Designing a minibinder against Aeromonas RadC

The target is the DNA repair protein RadC from Aeromonas, possibly just one domain of it.

Target sequence: MSVFSQDELDVIREAHNIIALKFQRGESFNNSQLVSDYLITQLAFEEQEVFRVMLLDIQHRLICDVELARGTINTASVSPRDVAKAALAHNAAAVILAHNHPSGLPIPSATDKQFTAAVVSALQLFEVRTLDHLIVGGTVTYSFADCGDL

Starting binder, 91 residues: SHSAKVALRLAKLIYRYSKEVGAKKWARFLKRVVKAIEKGESLKEIAEASKKFARKEPAANRSLRELHKLLMKLIFVLGVAHEEEEEARRQ

Modelled complex:
């Protein structure tokens, strides 16, 4: 049984539309805080690990945002090939990688770093830039770019 | 602005849900948020107060996680609404 009425679900959907539209109307994802705030709305407090890719045009505006995996994130659940397929299918010039840690600790694992490096290498072959990888832990984020891990 | 109306409706929704799940601190906070928006108080300051509240509150169960998810959306929409009001003032 739904916890929210249909009217309440409509309000939540409209809030999501406002959030998404802000970035499709020319907001550039060059601002680390803006990217963090957006990804917190999408990933904060998920019970499972969720891996998403933000697909961006040459001006770094959001083309679309896709979920590529849910549950334990590893090479069996998502691969650099999956990221490349999504980027090419949408003619992305750049991507931002994102996932959450249900623990609330946004510190990257060795697996996270290895996967990120593999994605960067794969996308470079297609001239698609990996601008960042953000990890969401609760209301806090870790940026690979800001921390020198890209 | 449209975003401010959505923010108000979302704040009311969070208030109602917080009461239903017995989250008393959330209910008290969201009641103040709803009143502040209705009175036309600074949307930026309301968003900042909401961020501070969220940082201090636990997310130990499904209901508290859902409240946090909704609050994050509200905070973002309040920021958008603030920008819309600032843009309108410049015109």

The starting design sits on the target mainly through helices 1 and 4. On helix 1, V6, L10, L13 and Y17 cover a largely nonpolar stretch running from the target's V3 to I18, while H2 and R16 make polar contacts with target E14 and E8. On helix 4, F76 nestles among target I19, K22, F23, D37, Y38 and T41, and M72 rests on target I40 and T139.

Nothing here is measured: the structures are computed, and each outcome comes from comparing predicted interfaces. Every change is in the binder and is made on the current lead, initially the starting design.

Trial 1. E66I with F76M makes no real difference to predicted binding. I66 rests against target F4, which the glutamate only grazed, while M76 keeps just target I19 and Y38 from the phenylalanine's broad pocket. A gain and a loss may be cancelling. The starting design stays the lead.

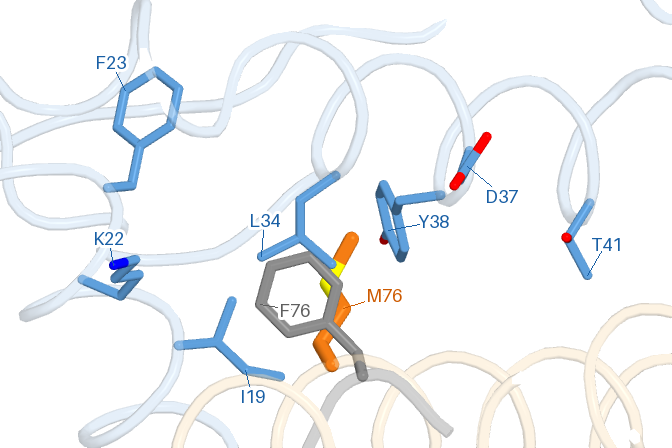
F76M among target I19, K22, F23, L34, D37, Y38 and T41, with the old side chain gray, the new one orange and target residues blue. These views use one predicted model apiece and draw its polar contacts as dashes; the description keeps to bonds found in a majority of the models.

Trial 2. With V77P and E83D, the binder is predicted to be looser than the current lead. P77 gives up the valine's contacts with target A15 and I18, the shorter D83 hardly reaches its former salt-bridge partner, target K22, and the binder shifts. Proline lacks the backbone NH a helix needs, so it may also distort helix 4.

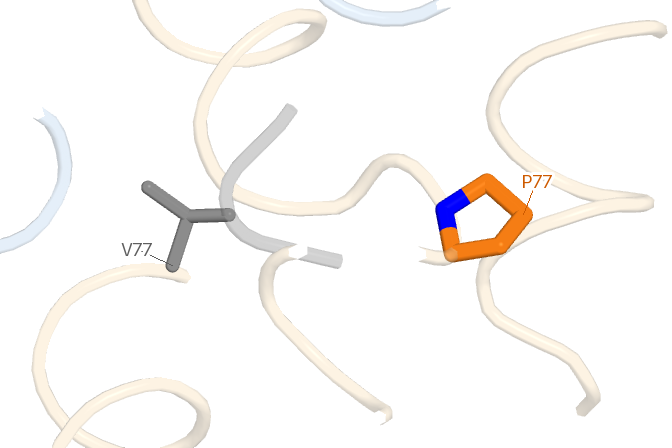
V77P, with the old binder overlaid on the new pose and no target residue near enough to draw.

Trial 3. The model suggests that R16H plus V80Y lowers affinity. Y80 keeps target I18, adds K22 and hydrogen-bonds to R25. H16, however, loses both the salt bridge to target E8 and the hydrogen bond to the target's V3 backbone. Histidine is shorter than arginine and mostly neutral, which plausibly explains the cost.

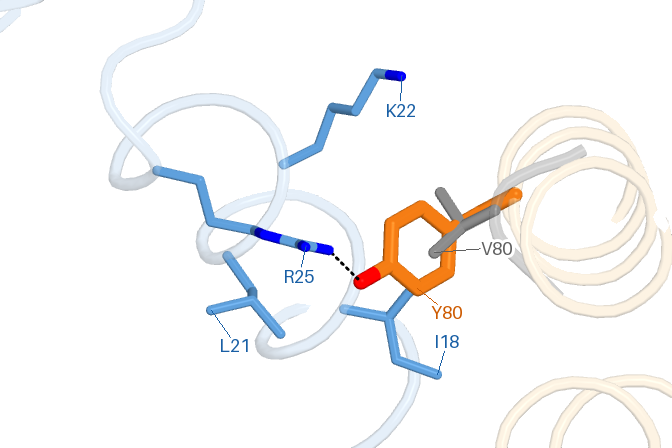
V80Y beside target I18, L21, K22 and R25.

Trial 4. L70F and V80L bring neither gain nor loss in predicted binding. The larger F70 leaves target F4 but keeps I12 and adds A15, H16 and I19, while L80 trades target I18 for K22 and D37. The binder shifts and gives up contacts with target F45 and I40, apparently an even exchange. Neither change is kept.

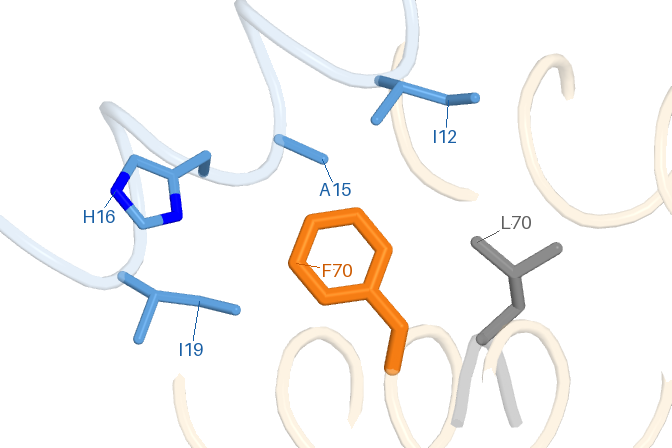
L70F near target I12, A15, H16 and I19, with the old binder overlaid on the new pose.

Trial 5. H2F with E66K is expected to bind far more loosely than the current lead. Phenylalanine cannot make the histidine's hydrogen bond to target E14, and K66 reverses a charge near target F4. The variant has no reliably predicted placement, though, so contacts cannot settle the cause.

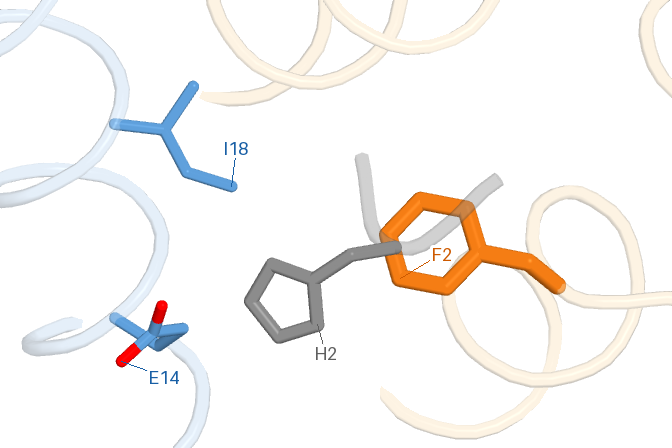
H2F near target E14 and I18, with the variant overlaid on the earlier design's pose.

Trial 6. According to the model, R65Q plus M72F raises affinity. Q65 lies against target F45, where the arginine touched E47. F72 keeps the methionine's partners, target I40 and T139, and a rigid ring may cover them better. Binder K51 also gains a salt bridge to target D37. The credit can't be split, and both changes enter the current lead.

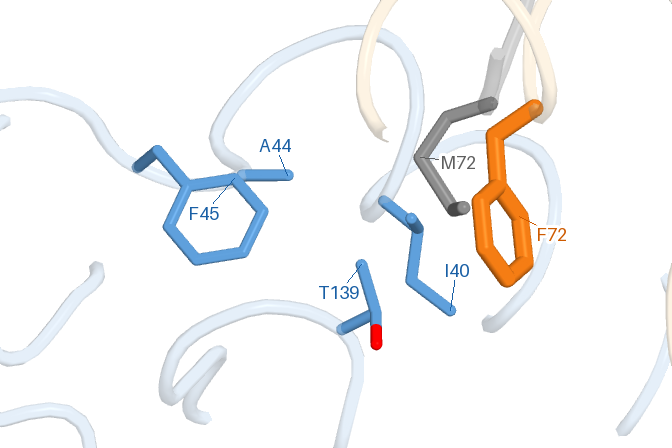
M72F beside target I40, A44, F45 and T139.

Trial 7. For A59L with K73M, the prediction is a loss in binding. L59 touches target F45 just as alanine did. M73 moves from target I19 to I12, A15 and H16, while binder H2 loses its packing against target E14 and F76 loses target T41. The added nonpolar surface seems not to repay these disturbances.

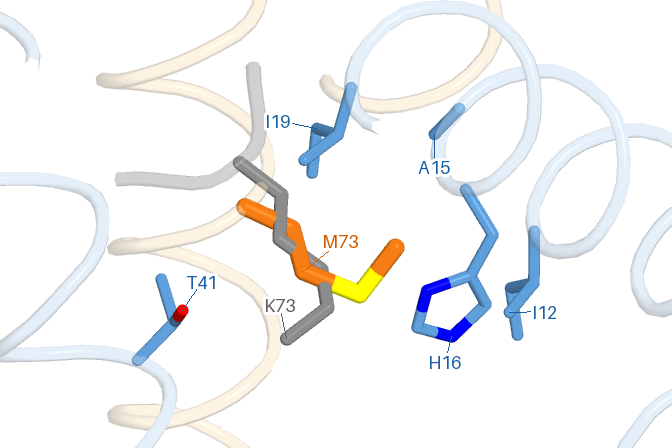
K73M with target I12, A15, H16, I19 and T41.

Trial 8. The R16M, V80I variant comes out looser than the current lead in the prediction. I80 touches the same target residues as valine, I18 and K22. Uncharged M16 loses the bonds to target E8 and V3. That echoes trial 3 and points toward the arginine, although position 80 changes both times.

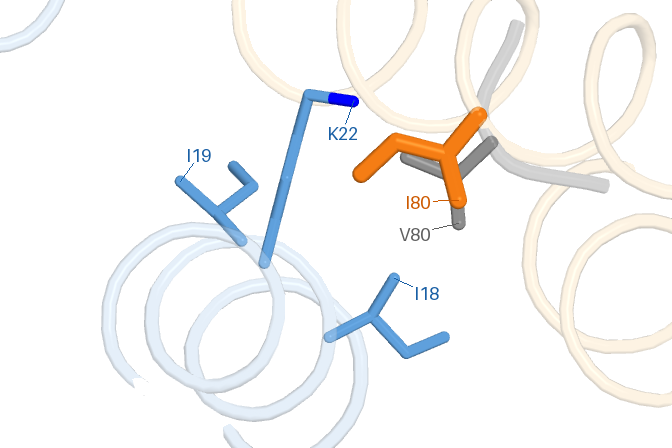
V80I beside target I18, I19 and K22.

Trial 9. K51R with R62K leaves modelled affinity higher than before. R51, on helix 3, keeps the salt bridge to target D37 and also lies against Q33, perhaps thanks to its longer reach and flat guanidinium group. K62 preserves the salt bridge to target E47. Both changes are carried into the current lead.

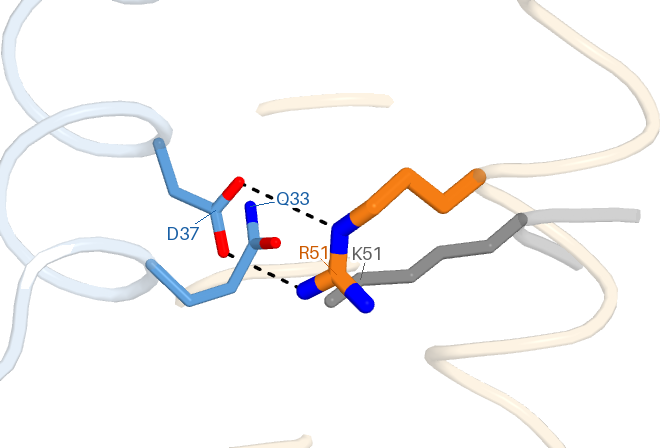
K51R with target Q33 and D37.

Trial 10. E20D with K62R means a predicted loss. Shortening residue 20 removes only a glancing contact with target V3. R62 no longer pairs with target E47, and binder V80 loses target K22. Arginine did make that salt bridge before trial 9, so the pairing appears sensitive to its surroundings.

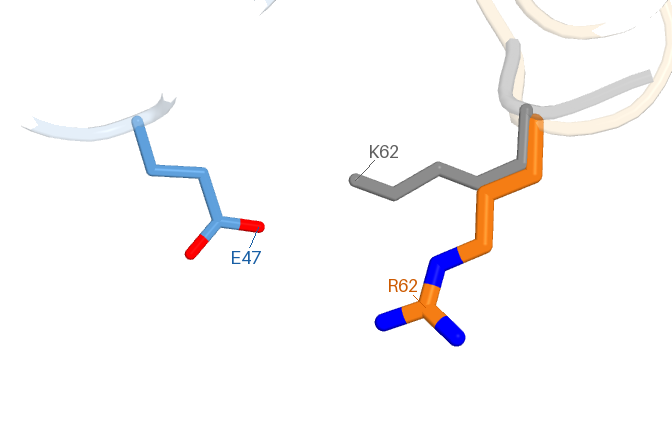
K62R and target E47.

Trial 11. With H2Y and F76L, binding is expected to be much looser. Y2 rests on target E14, which the histidine only brushes in the current lead. L76 leaves the pocket around target I19, F23 and Y38 for I40 and T41. The binder shifts and R51 loses target Q33 and D37, so the cost may lie in the whole rearrangement.

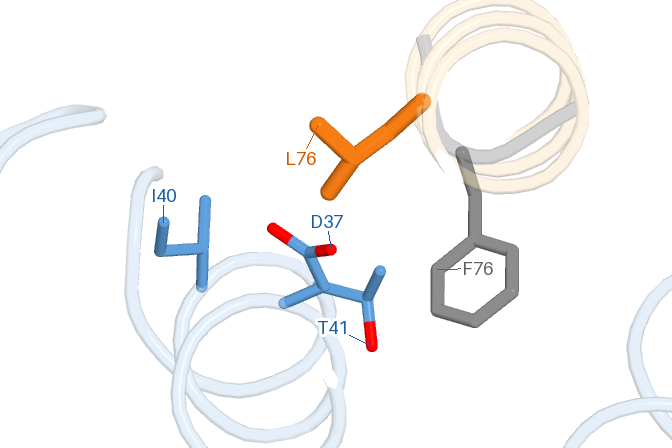
F76L near target D37, I40 and T41, with the old binder overlaid on the new pose.

Trial 12. The model puts affinity far lower after Q65S and F76R. The small S65 loses target F45. R76 abandons the largely nonpolar pocket, probably a poor home for a charge, to pair with target D37 and touch I40. Again the binder shifts, and R51 loses its own salt bridge to target D37.

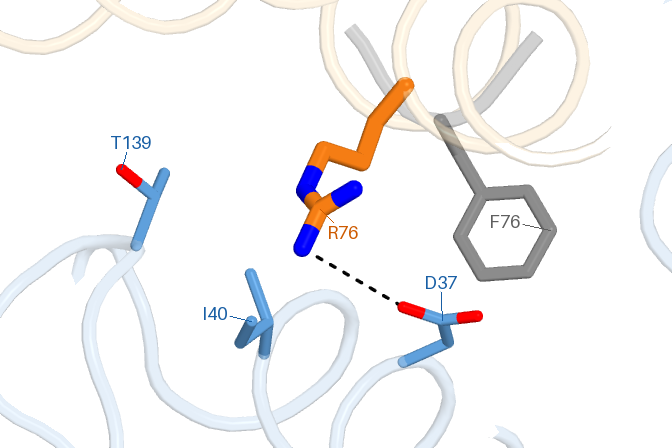
F76R near target D37, I40 and T139, with the old binder overlaid on the new pose.

Trial 13. K62M with I75F produces a large loss in predicted binding. Neutral M62 cannot pair with target E47. F75 presses on target D37, which isoleucine only skimmed, while binder F72 loses target T139 and F76 loses target K22. The missing charge, crowding by the new ring, or both could be responsible.

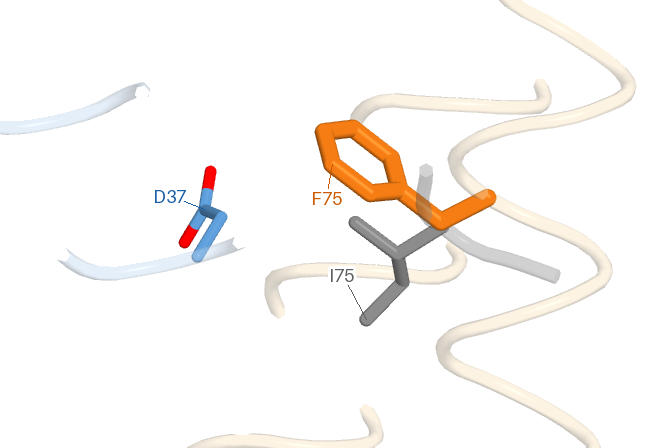
I75F against target D37.

Trial 14. A4K plus L71V is predicted to bind more tightly than the current lead. Neither position has a steady target contact before or after, so any effect is presumably indirect. Binder L13 now touches target V11, and R55 hydrogen-bonds to the target's T139 backbone, but the contacts don't show why. Both changes join the current lead.

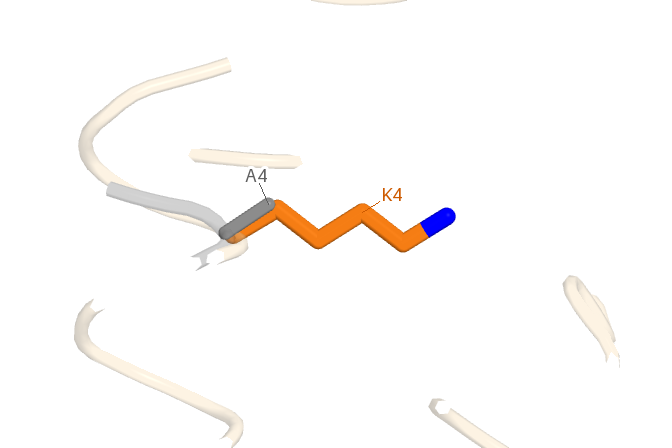
A4K, with no target residue near enough to draw.

Trial 15. The model suggests that E66L with V80I sharply lowers affinity. L66 gains target F4, and I80 adds target I19 to I18 and K22. Elsewhere, binder R55 loses its hydrogen bond to target T139 and F72 loses target D37. Those losses may contribute, but they hardly explain so large a drop.

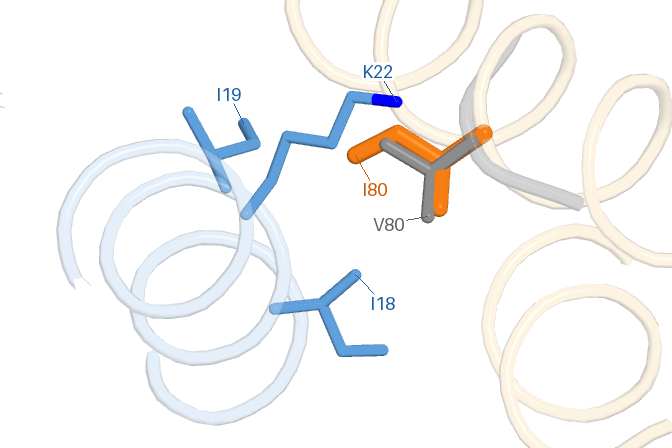
V80I with target I18, I19 and K22.

Trial 16. F76L with V80I leaves predicted binding about where it was. This time L76 stays in the pocket, keeping target I19, L34 and Y38, losing K22 and F23, and adding D37. I80 again adds target I19, perhaps making up for the smaller neighbor. Leucine can evidently fit here, so it need not be the culprit in trial 11. The lead is unchanged.

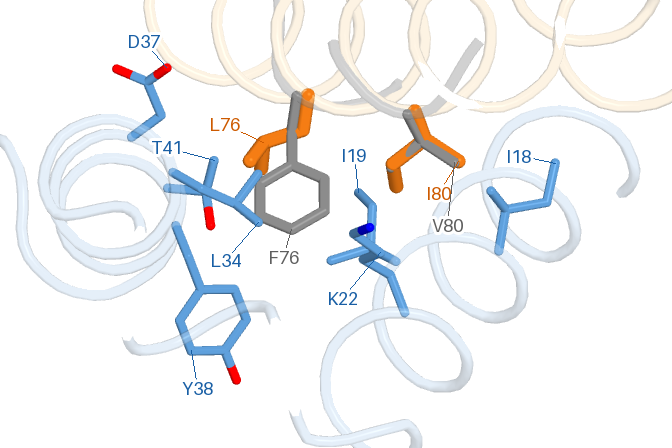
F76L and V80I with target I18, I19, K22, L34, D37, Y38 and T41.

Trial 17. K35R with V80I is expected to be far looser than the current lead. Residue 35, on helix 2, has no steady target contact either way, and I80 keeps target I18 and K22. Target D37 passes from binder F72 to F76, too little to explain the result. V80I is a suspect, but it never appears alone and is tolerated beside L76.

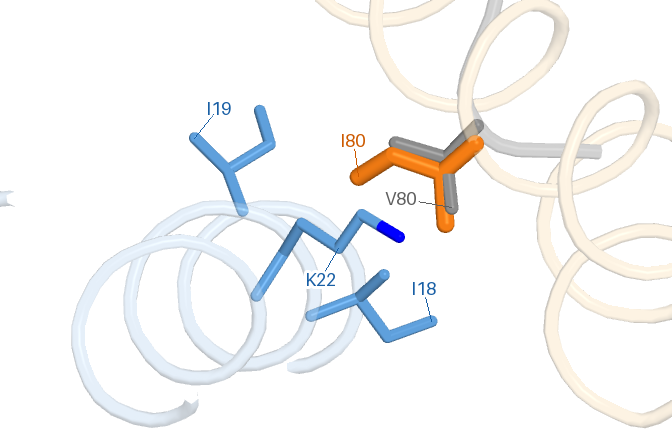
V80I next to target I18, I19 and K22.

The best design overall is the lead from trial 14. It carries A4K, K51R, R62K, R65Q, L71V and M72F, and is predicted to bind far better than the start, with a confidently modelled interface.

Final binder: SHSKKVALRLAKLIYRYSKEVGAKKWARFLKRVVKAIEKGESLKEIAEASRKFARKEPAANKSLQELHKLVFKLIFVLGVAHEEEEEARRQ

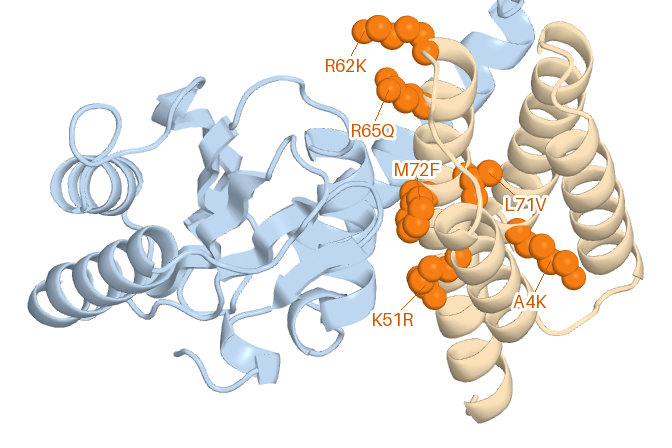
The final complex, with the target pale blue, the binder pale orange and side chains that differ from the start as orange spheres.

So what does this target want? Since changes come in pairs, preferences at single positions are inferences. The predictions favor a nonpolar core: binder V6, L10, L13, L70 and V77 over the target's F4-to-I18 stretch, and F72 on target I40 and T139. They also favor a large hydrophobic residue at binder position 76, in the pocket around target I19, F23 and Y38. Phenylalanine covers it most fully, while methionine and leucine break even in particular pairings.

Around that core, the predictions favor positive side chains facing the target's acids: R16 at target E8, R51 at D37 and K62 at E47. The best design also has H2 bonded to target E14, R55 to the target's T139 backbone, Q65 against target F45 and E83 paired with target K22.

They argue against removing the charge at binder position 16 or 62, proline at 77, arginine at 76, and phenylalanine or tyrosine at 2. Extra bulk deserves caution too: no variant with a larger residue at 80 improves predicted binding, even when it touches more of the target.